# Side-chain changes in a minibinder against kinesin light chain

The target is kinesin light chain from Pleosporales, or possibly one domain of it.

Target sequence: MLLEVLKKRKQILGEEHPDTISAMNNLANTLGDQGKLDESIAMLKNAYRKITVLLGNYHPHLKVVCANLTRRLLRRFAELFSQTPQDGEEELYQYTLSDFKQIFSSQHTSTILFTKLIADINAKTGLIK

Starting binder sequence: SLLDELRAAFRKFDVLEQAALSGGDPDVILEEFKDFFKEIKRLEDKVLDRFDKGEPEREDIAILIAVRIELRQLKDMIEDLEEERR

A model of the two together, with the target as the first chain:
């Protein structure tokens, strides 16, 4: 149902239309609720890329897609962290950081915050090495 | 568990964001985001309490990072909405 709504909005309104972006965001939310987190992330990556190229880095919908995508990456990080043996935690951190860098770049606030918070917590606890 | 609370919080954030994208009343949306910020702040306090007591679960690190990034994003969204109303 949601996928068919998105296809119709793309066909009628175009991929760059705000209603098409809203439908993509809603489908990503539904995929996340179904436990299809990687598919949700892939959809949001595509939306983020299209908005930055077509509408600019400061378009209001970019902040919404960025926030949603950040939540998906952080949810996956927390869920995988709970399932990862202690000696695999550094690899999970690097995997998640690599996603932040590829999607947002090293200069983006979300990437900087993720890096800083990992470093701060690790310095206090020594739990991630 | 706190991981379950994080999942529920992210689901609620999804609902609030979709309402904002669908053109909901900006004043209602602003107050809902402000209330949600307080809810996430309470989750942060629960995680910090575990660290203070020396009883963190391993995933509490990831939960704390997630909560702190979300609080920053919520703060930015609230500030943007307040500026738009002025």
């Amino acid at each position: 149902m949601l996928l068919e709504v998105l296809k119709k909005r793309k066909q009628i309104l175009g991929e760059e239309h705000p209603d098409t972006i809203s439908a993509m965001n809603n489908l990503a939310n539904t995929l996340g609720d179904q436990g299809k987190l990687d598919e949700s992330i892939a959809m949001l990556k595509n939306a983020y890329r299209k908005i930055t190229v077509l509408l600019g880095n400061y378009h209001p919908h970019l902040k919404v897609v960025c926030a949603n995508l950040t939540r998906r990456l952080l949810r996956r990080f927390a869920e995988l962290f709970s399932q990862t043996p202690q000696d695999g935690e550094e690899e999970l951190y690097q995997y998640t950081l690599s996603d932040f860098k590829q999607i947002f770049s090293s200069q983006h606030t979300s990437t900087i915050l993720f890096t800083k918070l990992i470093a701060d917590i690790n310095a206090k606890t020594g739990l991630i090495k | 568990s706190l991981l379950d609370e994080l999942r529920a919080a992210f689901r609620k954030f999804d609902v609030l964001e979709q309402a904002a994208l669908s053109g909901g009343d900006p004043d209602v949306i602003l107050e809902e985001f402000k209330d949600f910020f307080k809810e996430i702040k309470r989750l942060e306090d629960k995680v910090l309490d575990r660290f203070d007591k020396g009883e963190p679960e391993r995933e509490d690190i990831a939960i704390l990072i997630a909560v702190r990034i979300e609080l920053r994003q919520l703060k930015d969204m609230i500030e943007d909405l307040e500026e738009e109303r002025r």

All structures and effects described here come from computer prediction, with no laboratory measurement behind them.

## 1. Binder positions 22 and 62

This variant has aspartate in place of Ser22, which makes no lasting contact, and proline in place of Ala62, which rests against target Phe77, Ala78 and Phe81. The predicted effect is positive, so it becomes the parent, the best design so far and the basis for further changes. Asp22 hydrogen-bonds to target Ser22, and binder Gln18 gains bonds to the target backbone. Pro62 keeps alanine's partners and may stiffen the start of helix 3. Either change could be responsible.

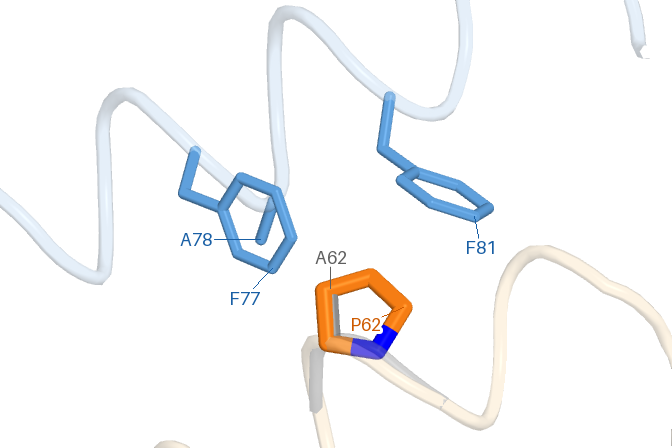
Proline in place of Ala62 beside target Phe77, Ala78 and Phe81, with the old side chain gray, the new one orange and target residues blue. The close-ups each come from a single predicted structure, whose polar contacts are dashed; the discussion ignores those that don't recur across predictions.

## 2. Binder positions 14 and 69

Glutamine replaces Asp14, which forms salt bridges with target Arg71 and Arg72, and glutamate replaces Ile69, which lies against target Leu74, Leu113, Phe114 and Leu117. The predicted effect is negative, and the parent stays. Gln14 hydrogen-bonds to target Asp33 and Arg72, and Glu69 to target Ser110. These bonds probably cannot offset losing salt bridges and placing a charge among hydrophobic residues.

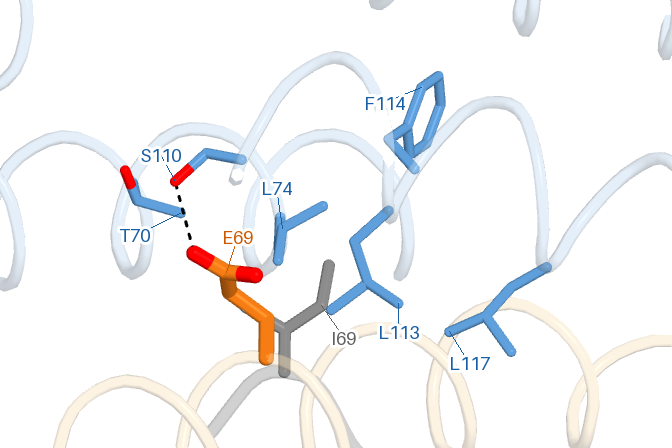
Glutamate in place of Ile69, with target Leu74, Ser110, Leu113 and Phe114.

## 3. Binder positions 18 and 21

In helix 1, arginine replaces Gln18, which hydrogen-bonds to target Ser22, Asn25 and Asn26, and tyrosine replaces Leu21, which touches target Ser22, Asn25, His61 and Val64. This pair has a negative predicted effect and is dropped. Arg18 only grazes target Asn29, while Tyr21 retains only target Ser22. The larger side chains appear to fit this patch poorly.

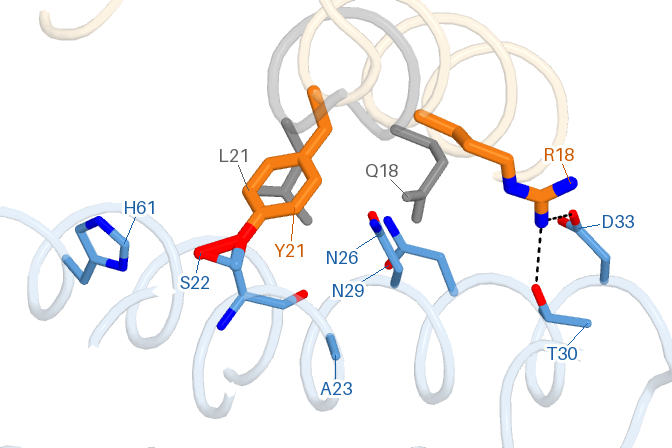
Tyrosine in place of Leu21 and arginine in place of Gln18 near target Ser22, Asn26 and Asn29, with the old binder overlaid on the new pose.

## 4. Binder positions 11, 18, 65 and 68

Alanine replaces Arg11, which pairs with target Asp33, and glycine replaces the hydrogen-bonding Gln18. Glutamine replaces Ile65, which sits against target Phe114, Leu117, Ile118 and Ile121, and proline replaces Arg68, which touches target Leu117. Together their predicted effect is negative, and none is kept. The polar links at 11 and 18 vanish, and Gln65 loses both target isoleucines. Pro68 keeps its contact but may distort helix 3, so several causes are plausible.

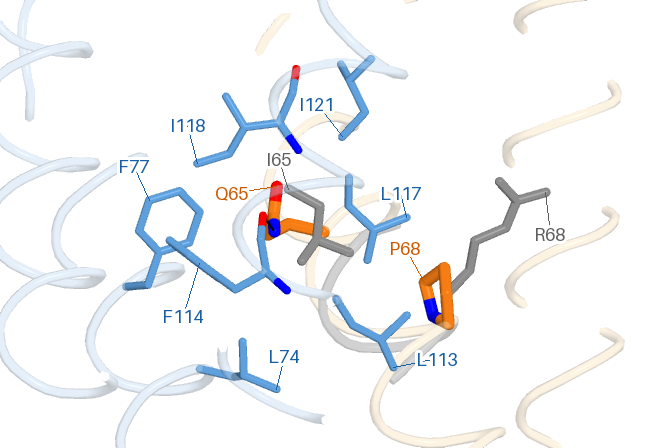
Glutamine in place of Ile65 and proline in place of Arg68, with target Phe114, Leu117, Ile118 and Ile121.

## 5. Binder positions 11 and 21

This variant has alanine in place of Arg11, the partner of target Asp33, and asparagine in place of Leu21, which reaches target His61 and Val64. The predicted effect is neutral, and the parent stays. The salt bridge disappears and Asn21 makes only faint contacts, suggesting that neither original side chain is essential.

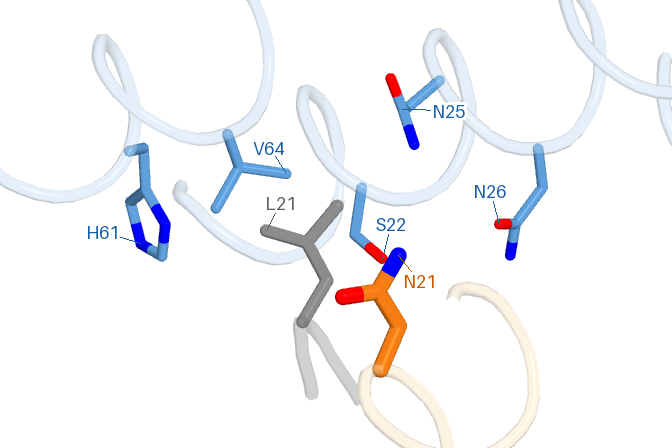
Asparagine in place of Leu21, with target Ser22, Asn25, His61 and Val64.

## 6. Binder positions 21 and 64

Methionine replaces Leu21, beside target His61 and Val64, and alanine replaces Leu64, which touches target Ile121. No appreciable effect is predicted, so neither is kept. Flexible, hydrophobic Met21 reproduces leucine's contacts. Ala64 largely withdraws from target Ile121, which suggests that this contact matters little.

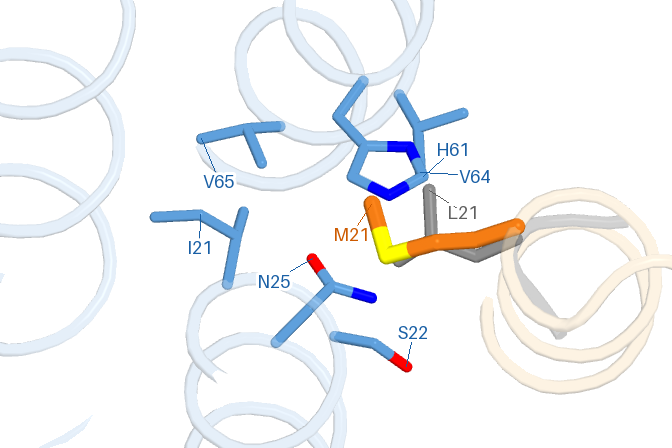
Methionine in place of Leu21, with target Ser22, Asn25, His61 and Val64.

## 7. Binder positions 10, 58, 61 and 62

Leucine replaces Phe10, which lies along target Arg71 and Arg75, and lysine replaces loop residue Arg58, which bonds to target Thr84 and Glu89. Proline replaces Ile61, next to target Ile121, Leu127 and Ile128, and alanine replaces Pro62, on target Phe77, Ala78 and Phe81. The predicted effect is strongly negative, and the parent stands. The binder shifts: Leu10 loses target Arg71, Lys58 disengages, Pro61 retains only target Leu127, and Ala62 scarcely reaches its patch. Loosening several neighboring contacts at once may explain the large drop.

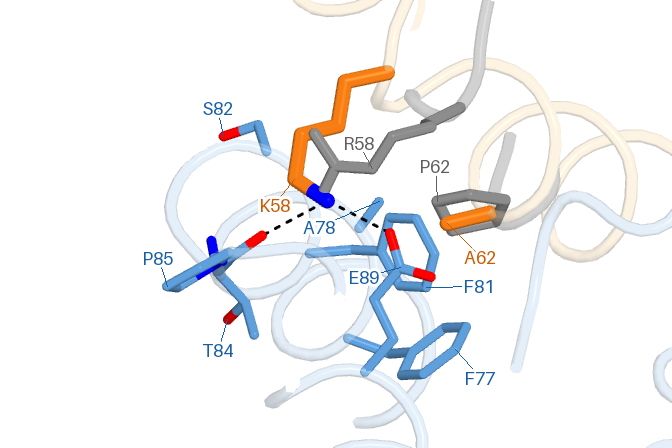
Lysine in place of Arg58 and alanine in place of Pro62, with target Phe77, Ala78, Phe81, Thr84 and Glu89.

## 8. Binder positions 13 and 18

Methionine replaces Phe13, which touches target Arg71, and asparagine replaces Gln18, bonded to target Ser22, Asn25 and Asn26. The predicted effect is negligible, leaving the parent in place. Met13 still meets target Arg71, and Asn18 hydrogen-bonds to target Asn26. A shorter amide apparently suffices here.

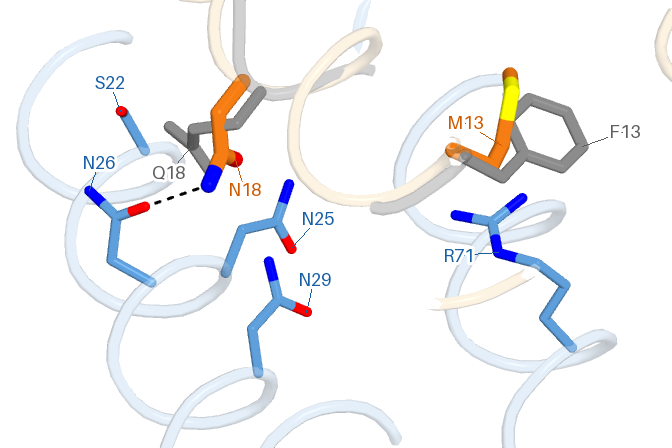
Asparagine in place of Gln18 and methionine in place of Phe13, with target Ser22, Asn25, Asn26 and Arg71.

## 9. Binder positions 13 and 56

This variant has alanine in place of Phe13, on target Arg71, and tryptophan in place of loop residue Pro56, on target Leu127. With a positive predicted effect, it becomes the parent. Ala13 preserves its contact, while Trp56 covers target Thr125 as well as Leu127. The broad ring is a plausible source of the gain, although it is not tested alone.

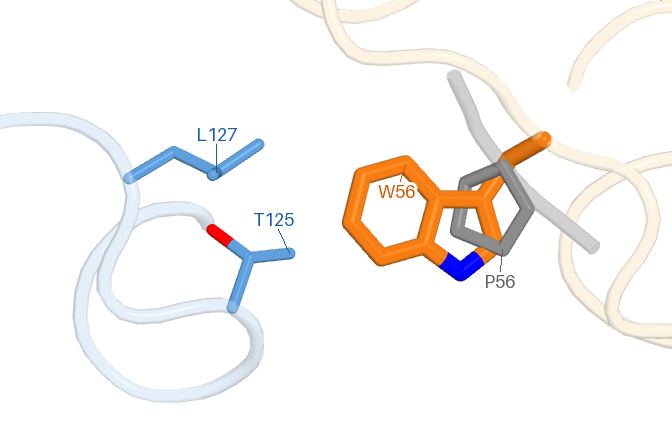
Tryptophan in place of Pro56, with target Thr125 and Leu127.

## 10. Binder positions 6 and 73

Phenylalanine replaces Leu6, which grazes target Ala78, and tyrosine replaces Gln73, which touches target Ala67 and hydrogen-bonds to target Thr70. The predicted effect is negative, and both are discarded. Phe6 contacts target Arg75 and Ala78, but binder Leu3 loses its contacts, and Tyr73 loses target Thr70. The missing hydrogen bond or the added bulk may be the cause.

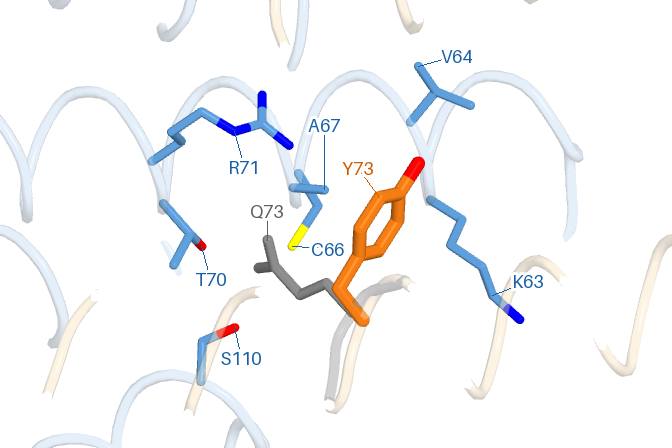
Tyrosine in place of Gln73, with target Ala67 and Thr70.

## 11. Binder positions 32, 61, 70 and 72

Glutamine replaces Glu32, which has no lasting target contact, and proline replaces Ile61, beside target Ile121, Thr125 and Leu127. Tyrosines replace Glu70, salt-bridged to target Arg71, and Arg72, which touches target Leu113. The combined predicted effect is positive, making this the parent. Tyr70 lies against target Arg71, Tyr72 spans target Thr109 and Leu113, and Pro61 retains target Ile121 and Leu127; Gln32 remains unengaged. Binder Gln73 also bonds to target Ser110. The rings may seat helix 3 more closely, though no change is isolated. Pro61 is evidently tolerated in this setting, unlike that of variant 7.

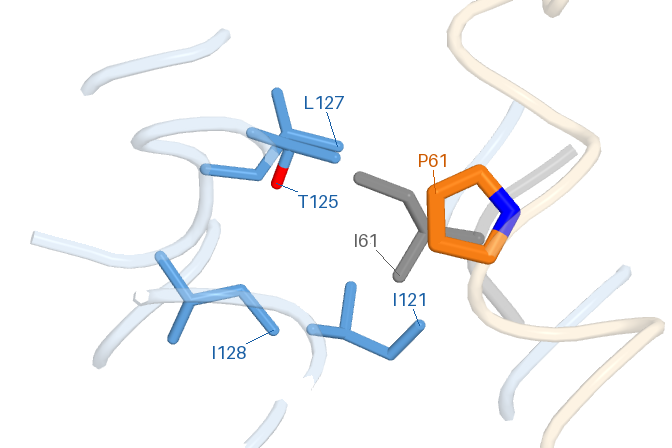
Proline in place of Ile61, with target Ile121, Thr125, Leu127 and Ile128.

## 12. Binder positions 17 and 21

Isoleucine replaces Glu17, which touches target Val64 and pairs with target Arg71, and phenylalanine replaces Leu21, beside target His61 and Val64. The prediction shows a negative effect, so the parent stays. Ile17 lacks the salt bridge. Phe21 extends to target Pro18 and Ile21, but binder Gln18 loses hydrogen bonds. As in variant 3, a ring at 21 may crowd this patch.

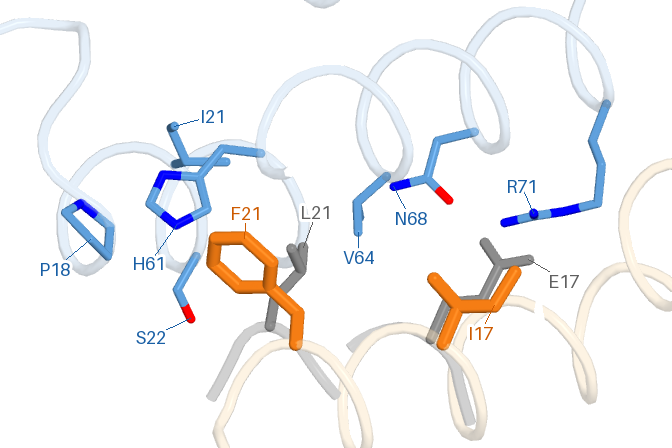
Phenylalanine in place of Leu21 and isoleucine in place of Glu17, with target Pro18, Ile21, His61, Val64 and Arg71.

## 13. Binder positions 17 and 58

Glutamine replaces Glu17, paired with target Arg71, and lysine replaces Arg58, bonded to target Phe81, Thr84 and Glu89. The predicted effect is neutral, and neither is adopted. Gln17 gives up its salt bridge, which therefore seems dispensable. Lys58 keeps the bonds to target Thr84 and Glu89, so lysine alone probably does not explain variant 7.

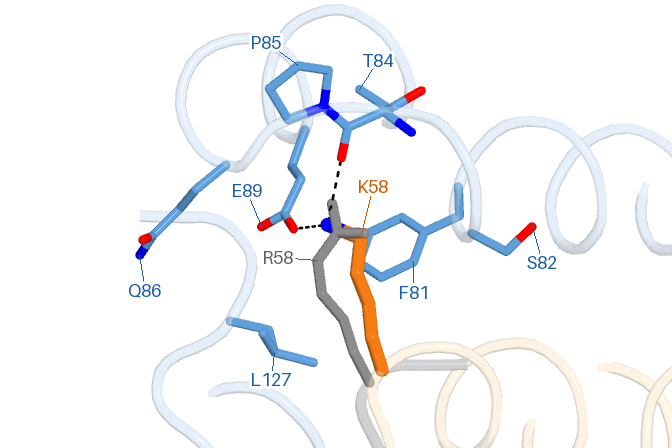
Lysine in place of Arg58, with target Phe81, Thr84 and Glu89.

## 14. Binder positions 65 and 77

This variant has methionine in place of Ile65, on target Phe114, Leu117, Ile118 and Ile121, and aspartate in place of Met77, on target Lys63 and Val64. Its predicted effect is negative, and it is set aside. Met65 keeps those partners and adds target Tyr93, so its contacts do not explain the decline. Asp77 pairs with target Lys63 but leaves Val64, a hydrophobic contact that may be worth more.

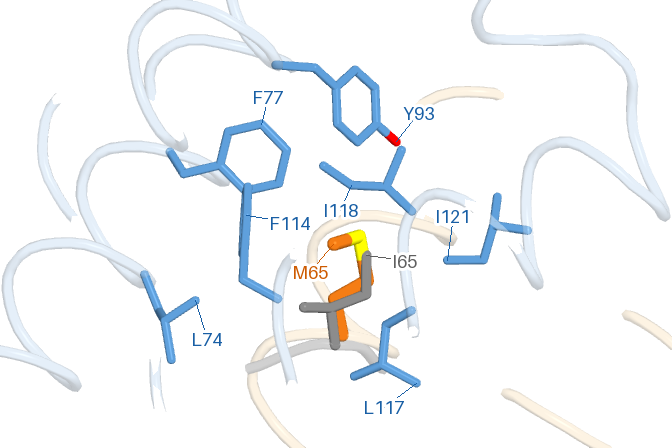
Methionine in place of Ile65, with target Tyr93, Phe114, Leu117, Ile118 and Ile121.

## 15. Binder positions 3 and 58

Valine replaces Leu3, which touches target Glu79, and methionine replaces Arg58, the partner of target Glu89. Essentially no effect is predicted, and the parent remains. Val3 loses contact, while Met58 rests against target Phe81 and Leu127. Hydrophobic contact may compensate for arginine's lost polar bonds.

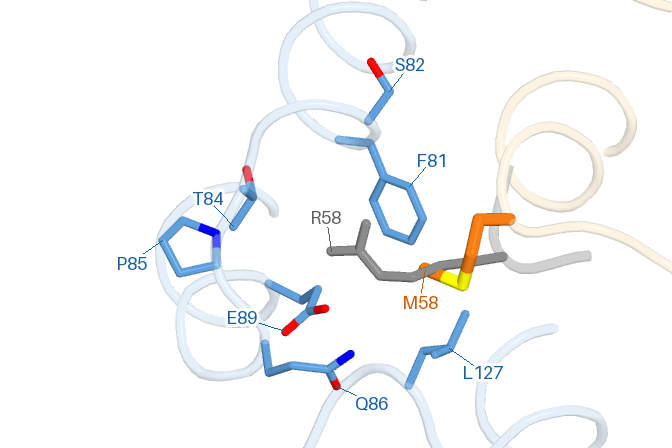
Methionine in place of Arg58, with target Phe81, Glu89 and Leu127.

## 16. Binder positions 64 and 68

Tyrosines replace Leu64, now only brushing target Ile121, and Arg68, which touches target Leu117. This pair has a neutral predicted effect and is not kept. Tyr64 makes only glancing contacts and Tyr68 still meets target Leu117, so the rings seem to find little new surface.

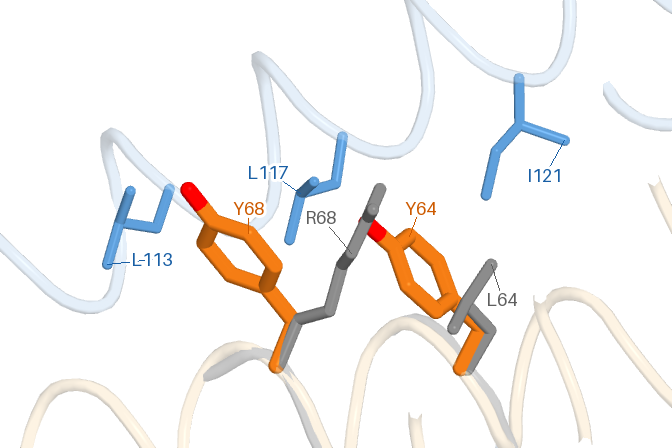
Tyrosines in place of Arg68 and Leu64, with target Leu113, Leu117 and Ile121.

## 17. Binder positions 10, 11, 21 and 77

Tyrosine replaces Phe10, on target Arg71, and glutamine replaces Arg11, paired with target Asp33. Lysine replaces Leu21 and isoleucine replaces Met77, both of which touch target Val64. The predicted effect is negative, and the parent is retained. Tyr10 adds target Arg75 and Gln11 hydrogen-bonds to target Asp33, but Lys21 makes only faint contacts and Ile77 disengages. Uncovering target Val64 and losing binder Gln18's bonds to target Ser22 may both contribute.

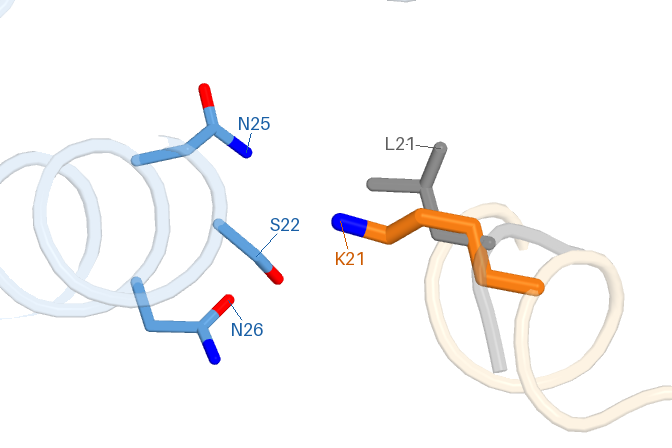
Lysine in place of Leu21 near target Ser22, Asn25 and Asn26, with the old binder overlaid on the new pose.

## 18. Binder positions 3 and 69

Phenylalanine replaces Leu3, on target Glu79, and alanine replaces Ile69, on target Leu74, Leu113, Phe114 and Leu117. The predicted effect is neutral, so the parent stays. Ala69 makes only light contact, while Phe3 adds target Ala78 and binder Ile65 reaches target Leu74, perhaps compensating. Set beside variant 2, this suggests that position 69 tolerates shrinking better than charge.

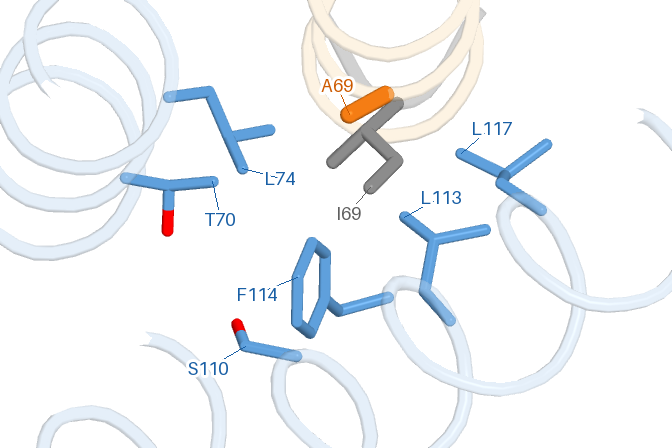
Alanine in place of Ile69, with target Leu74, Leu113, Phe114 and Leu117.

## Final design and target preferences

The best design is variant 11, which includes the changes from variants 1 and 9. Its interface is confidently predicted, and the overall predicted effect relative to the start is strongly positive.

Final binder sequence: SLLDELRAAFRKADVLEQAALDGGDPDVILEQFKDFFKEIKRLEDKVLDRFDKGEWEREDPPILIAVRIYLYQLKDMIEDLEEERR

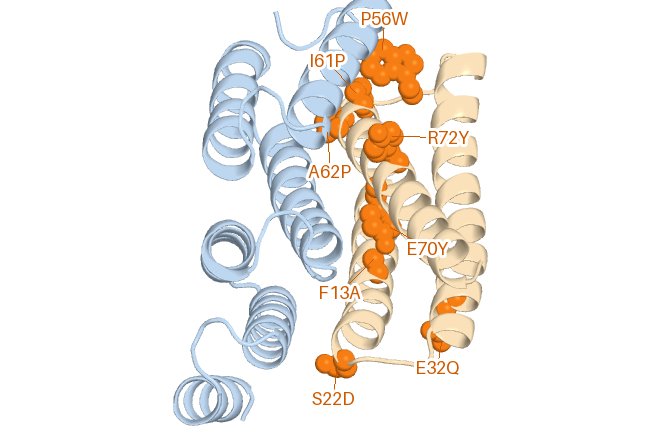
The final complex, with the target pale blue, the binder pale orange and side chains that differ from the start as orange spheres.

Because every variant combines changes, preferences at single positions are inferences. The predictions favor a nonpolar helix 3 face, with Pro62 against target Phe77 and Phe81, and Ile65 and an uncharged residue at 69 against the patch around target Phe114 and Leu117. Around this core they favor Trp56 on target Thr125 and Leu127, tyrosines at 70 and 72, Gln73 bonded to target Thr70, and Met77 on target Val64.

On helix 1, they favor Phe10 and an acidic residue at 14 facing target Arg71, an amide at 18 for target Asn26, and a medium-sized, uncharged side chain at 21. Binder positions 3, 11, 13, 58 and 64 appear tolerant.

The predictions argue against rings or lysine at 21, arginine or glycine at 18, polar or charged groups at 65 and 69, tyrosine at 73, proline in the middle of helix 3, and loosening positions 58, 61 and 62 together.